# Mutations at a nanobody interface with a response regulator domain

A methionine stands out from a helix of the target, a response regulatory domain-containing protein from Enterobacteriaceae. The site around it combines hydrophobic side chains with acidic and other polar ones, and the binder is a 120-residue nanobody (VHH). All structures and effects on binding described here come from computational prediction, not from experiment.

Target sequence: MINVLVVDDDAMVAELNSSFIGQVPGFHCVGTAATPQQAREFLFNSETPIYLVLLDIYMQQENGLDLLPELRQAQSSVEVIIISSAADAENIKTSLHYGVVDYLIKPFQFPRFEEALTGWRQKKSLMDNQHYYQ

Starting nanobody sequence: QVQLQESGGGLVQPGGSLRLSCAASGSVSSIRGYGWYRQAPGKQREQVATIWRSGSIKYADSVKGRFTISRDNAKNTVYLQMNSLKPEDTAVYYCNALYRLSSGLPEFSWGQGTQVTVSS

Residues are numbered sequentially along each chain, not by an antibody convention. In the starting model, the nanobody's Y37, T50, W52 and F108 surround target M12. Its Y37 and Q47 form hydrogen bonds to target D10, while R32 makes a salt bridge with target E15 and a hydrogen bond to S19. CDR3 lies across target V13, L16, F20, Q23 and F110.

Each design mutates the current lead, initially the starting nanobody, and is compared with it.

## 1. K58N

K58 in CDR2 donates a hydrogen bond to the backbone of target D9, and this design replaces it with the shorter, neutral asparagine. Predicted binding is stronger, and K58N becomes the current lead.

N58 gives up the hydrogen bond and only grazes target A11. The contacts do not explain the gain, although holding a flexible lysine in place may cost more than its bond returns.

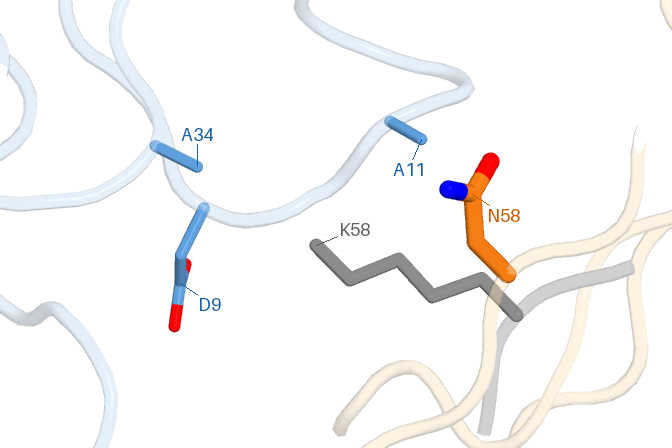
K58N beside target D9, A11 and A34, with the old side chain in gray, the new one in orange and target residues in blue. The close-ups each come from a single predicted structure, whose polar contacts are dashed; a bond that most other predictions lack is treated as absent in the text.

## 2. T50I

The mutation T50I makes a CDR2 residue that rests against target M12 larger and more hydrophobic. Predicted binding is essentially unchanged, so the lead keeps threonine.

I50 reaches target A11 as well as M12, and the nanobody's L98 also comes into contact with M12. The position appears to accept either branched side chain, with no evident reward for the extra packing.

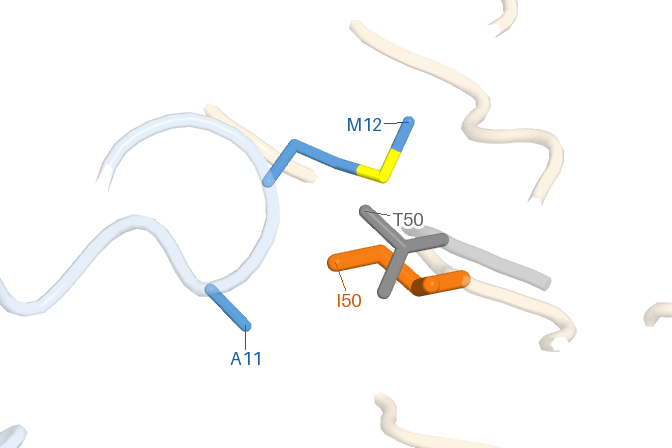
T50I with target A11 and M12.

## 3. E107S

In CDR3, E107 has only marginal contact with target L16 and Q109. Changing it to serine gives a design that is level with the lead by the score and is not retained.

S107 still brushes L16, and elsewhere the hydrogen bond from the nanobody's Q47 to target D10 disappears. Neither that bond nor the charge at 107 seems to matter much in this setting.

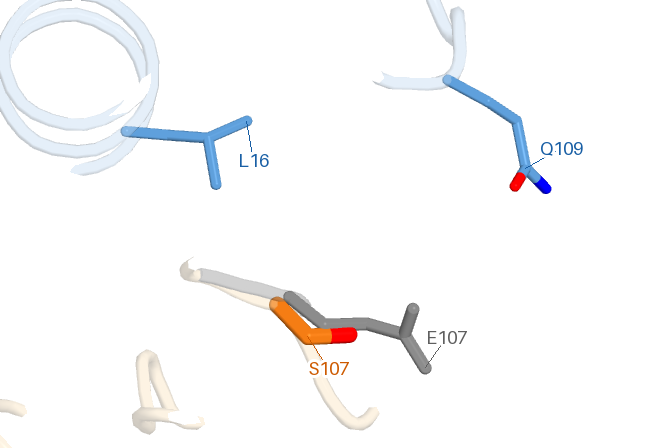
E107S near target L16 and Q109.

## 4. G33W

G33 in CDR1 lies just within reach of target M12, and G33W exchanges the smallest residue for the largest. The design is far inferior by the score and is set aside.

The prediction no longer places the nanobody reliably, so no new contacts can be assigned. There may be no room for a side chain so close to M12, or the loop may need a backbone shape that glycine adopts most easily.

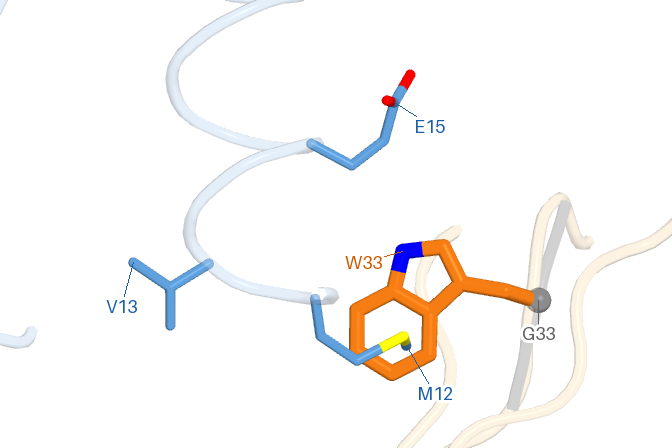
G33W laid onto the current lead's pose, with target M12, V13 and E15.

## 5. N96R/L105I

Two CDR3 residues change together: N96, which skims target M12, and L105, which in the current lead contacts target Q23 and F110. The pair strengthens predicted binding, and the new lead is K58N/N96R/L105I.

R96 forms a salt bridge with target D10 and lies against M12, while I105 contacts F20 in addition to Q23 and F110. The nanobody's Q47 loses its hydrogen bond to D10. Arginine plausibly suits this spot because its aliphatic stem can meet the methionine while its charged tip pairs with the aspartate. This design alone cannot divide the credit between the mutations.

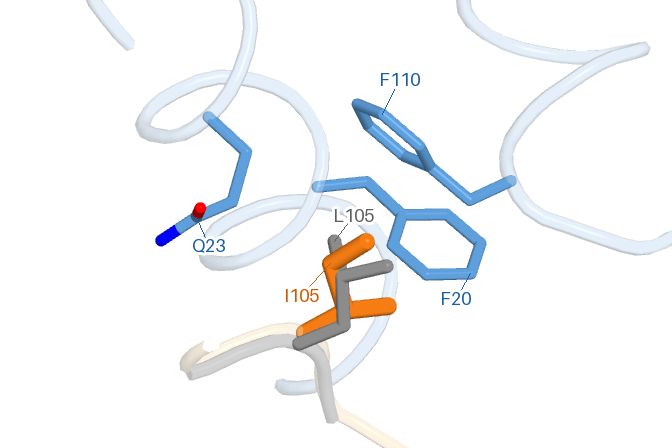
L105I with target F20, Q23 and F110.

## 6. R100D

R100D reverses the charge of a CDR3 residue that lightly touches target S19 and Q23. This design is superior by the score, and the mutation joins the lead.

D100 makes no persistent contact with the target, but the hydrogen bond between the nanobody's Q47 and target D10 returns. The direct contacts do not account for the improvement. An indirect effect on the shape or charge balance of CDR3 is possible.

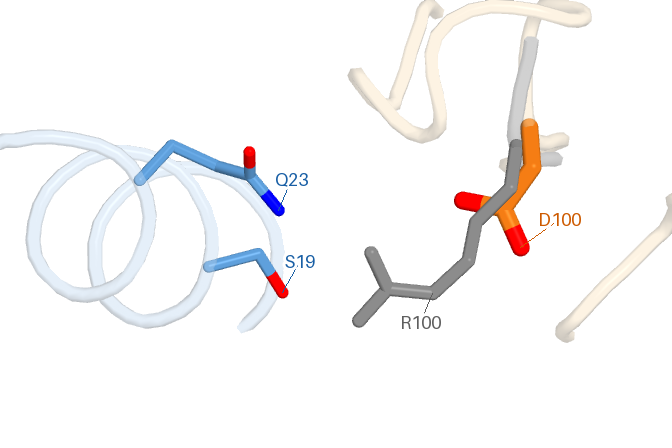
R100D near target S19 and Q23.

## 7. G104N

Asparagine replaces G104, a CDR3 residue at the fringe of target Q23. No appreciable change in predicted binding follows, and glycine stays.

N104 settles against Q23 without forming a hydrogen bond. Contact between these polar side chains at the edge of the site probably offers little over their contact with water.

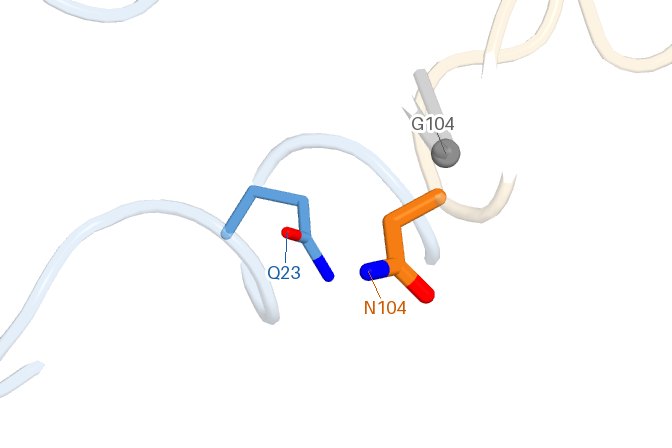
G104N beside target Q23.

## 8. I105L

I105 contacts target F20, Q23 and F110, and this design restores the original leucine while keeping R96. The two versions are comparable by the score, so the lead retains isoleucine.

L105 touches the same target residues, suggesting that this largely aromatic patch accepts either aliphatic shape. The reversion also points to N96R as the likely source of the gain in design 5.

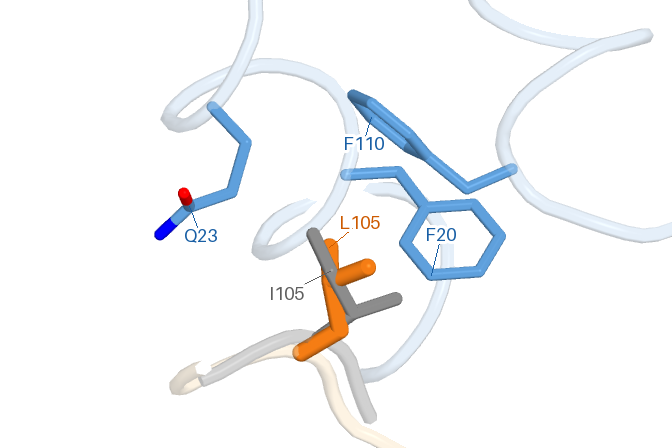
I105L with target F20, Q23 and F110.

## 9. P106D

P106 in CDR3 sits against target L16, S19 and F20 and is mutated here to aspartate. Predicted binding is much weaker, and proline is kept.

D106 stays on L16 and forms a hydrogen bond to S19, but loses F20. The nanobody's R32 gives up its own bond to S19 while lying closer against target E15. The new polar contact probably cannot repay the loss of proline's fit and backbone restraint, and a charge beside hydrophobic residues may add to the cost.

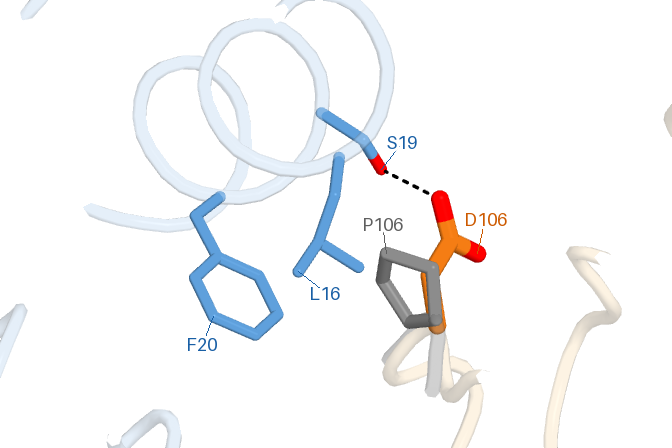
P106D with target L16, S19 and F20.

## 10. G33N

This design puts a modest polar side chain, asparagine, in place of CDR1 G33, which barely reaches target M12. The result is a steep fall in predicted binding, and the lead is unchanged.

As with tryptophan, the binding geometry becomes too uncertain to interpret. That two such different residues have the same effect suggests a need for glycine itself, whether for its small size or its backbone freedom.

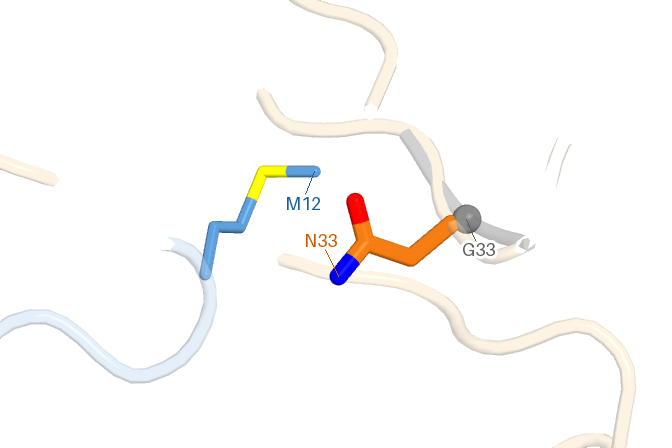
G33N laid onto the current lead's pose, with target M12.

## 11. G35V

G35, another CDR1 glycine in slight contact with target M12, becomes valine. By the score this design is greatly inferior, and it is not carried forward.

V35 does contact M12, as does the nanobody's L98, but Y37 loses its contact with the methionine. R96 loses its salt bridge to target D10, and Q47 shifts its hydrogen bond from D10 to the backbone of target D9. The added side chain seems to occupy space that lets M12 sit against Y37, disturbing the neighboring polar contacts.

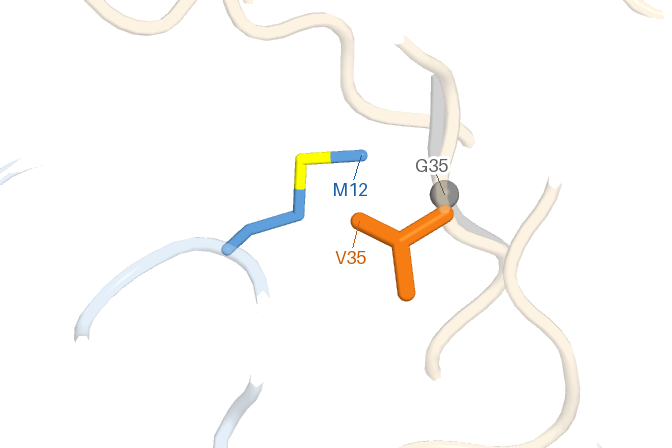
G35V beside target M12.

## 12. R32A/G33E

In CDR1, R32A removes the salt bridge to target E15 and the hydrogen bond to S19, while G33E adds an acidic side chain at the glycine bordering M12. The double mutant is predicted to bind far more weakly and is discarded.

The model finds no dependable arrangement for the complex. Losing the arginine and placing a negative charge near E15 could both be unfavorable. However, the other G33 mutations have similarly large effects alone, so the value of R32 cannot be read from this design.

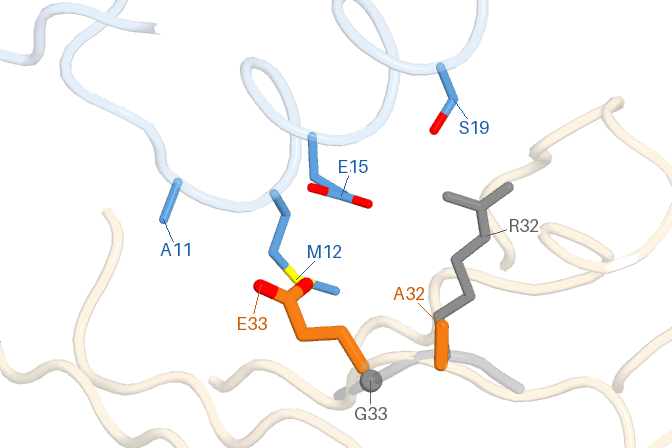
R32A/G33E laid onto the current lead's pose, with target A11, M12, E15 and S19.

## 13. P106L

Hydrophobic leucine now replaces P106, the CDR3 residue resting on target L16, S19 and F20. Predicted binding is weaker, though less severely than with aspartate, and the lead stands.

L106 keeps L16 and S19 but not F20, and the nanobody's R32 again loses its hydrogen bond to S19. Both replacements share these losses, so hydrophobicity alone seems insufficient. Proline's compact ring probably fits the helix surface and holds the loop in a suitable shape.

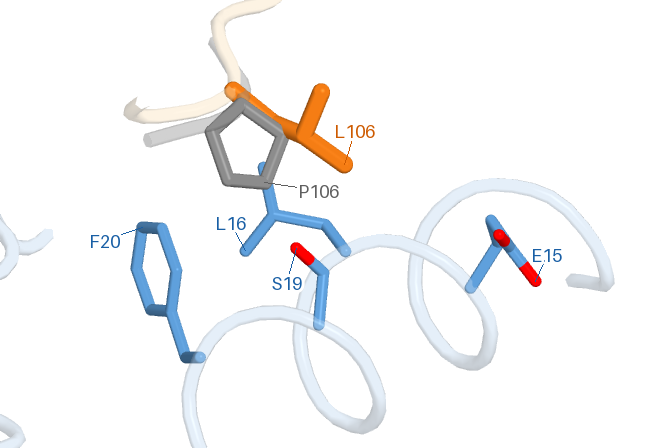
P106L with target E15, L16, S19 and F20.

## 14. W52Y/N58G

Both mutations are in CDR2, where W52 covers target A11, M12 and E15 and N58 just grazes A11. The combination is inferior by the score, and neither mutation is adopted.

Y52 forms a hydrogen bond to the backbone of A11 but lacks the tryptophan's broad packing, and G58 has no lasting target contact. The smaller aromatic surface is a plausible cause, although added flexibility from the glycine cannot be excluded.

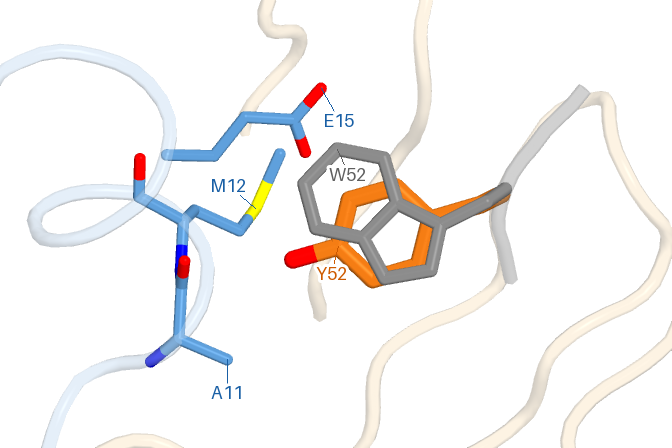
W52Y with target A11, M12 and E15.

## 15. G35L/T50Y

Larger residues replace G35 in CDR1, which skims target M12, and T50 in CDR2, which rests against it. Together they weaken predicted binding, and the lead is retained.

L35 contacts M12, whereas Y50 contacts target A11 instead of M12. As with G35V, the nanobody's Y37 loses M12 and Q47 moves its hydrogen bond from target D10 to the D9 backbone. This recurrence suggests that a side chain at 35 interferes, but the two mutations are not separated. The penalty is smaller than for valine and the R96 salt bridge survives, so bulk at 35 does not alone set the cost.

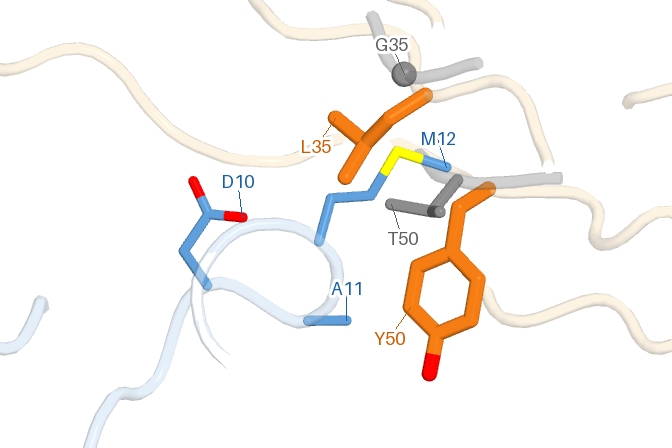
G35L/T50Y with target D10, A11 and M12.

## The resulting design and what the site favors

The best design overall is K58N/N96R/R100D/L105I. Its predicted binding is much stronger than that of the starting nanobody, and its interface is modelled with confidence.

Final nanobody sequence: QVQLQESGGGLVQPGGSLRLSCAASGSVSSIRGYGWYRQAPGKQREQVATIWRSGSINYADSVKGRFTISRDNAKNTVYLQMNSLKPEDTAVYYCRALYDLSSGIPEFSWGQGTQVTVSS

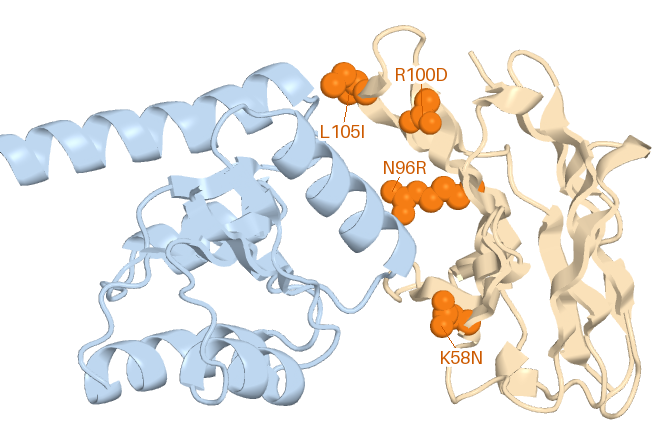
The whole final complex, with the target in pale blue, the nanobody in pale orange and side chains that differ from the start as orange spheres.

The predictions favor a binder that surrounds target M12 without crowding it. The nanobody's Y37, W52 and F108 supply aromatic surfaces, with threonine or isoleucine at 50 and glycines at 33 and 35. Along the same helix, L98 and F108 cover target L16, proline is preferred at 106 against L16, S19 and F20, and either leucine or isoleucine at 105 serves the F20/F110 patch.

The target's acidic residues are met by arginines. R96 pairs with D10, supported by Y37 and Q47, and is the likeliest direct gain. R32 pairs with E15, though it is never mutated alone. At the margins, the predictions prefer asparagine to lysine at 58 and aspartate to arginine at 100, for reasons the contacts leave open, and are indifferent to the mutations made at 104 and 107.

The predictions disfavor side chains at 33 or 35 and replacement of P106 and, less certainly, argue against a smaller ring at 52. An added contact or hydrogen bond is a poor guide here when it displaces the existing fit around M12 or F20.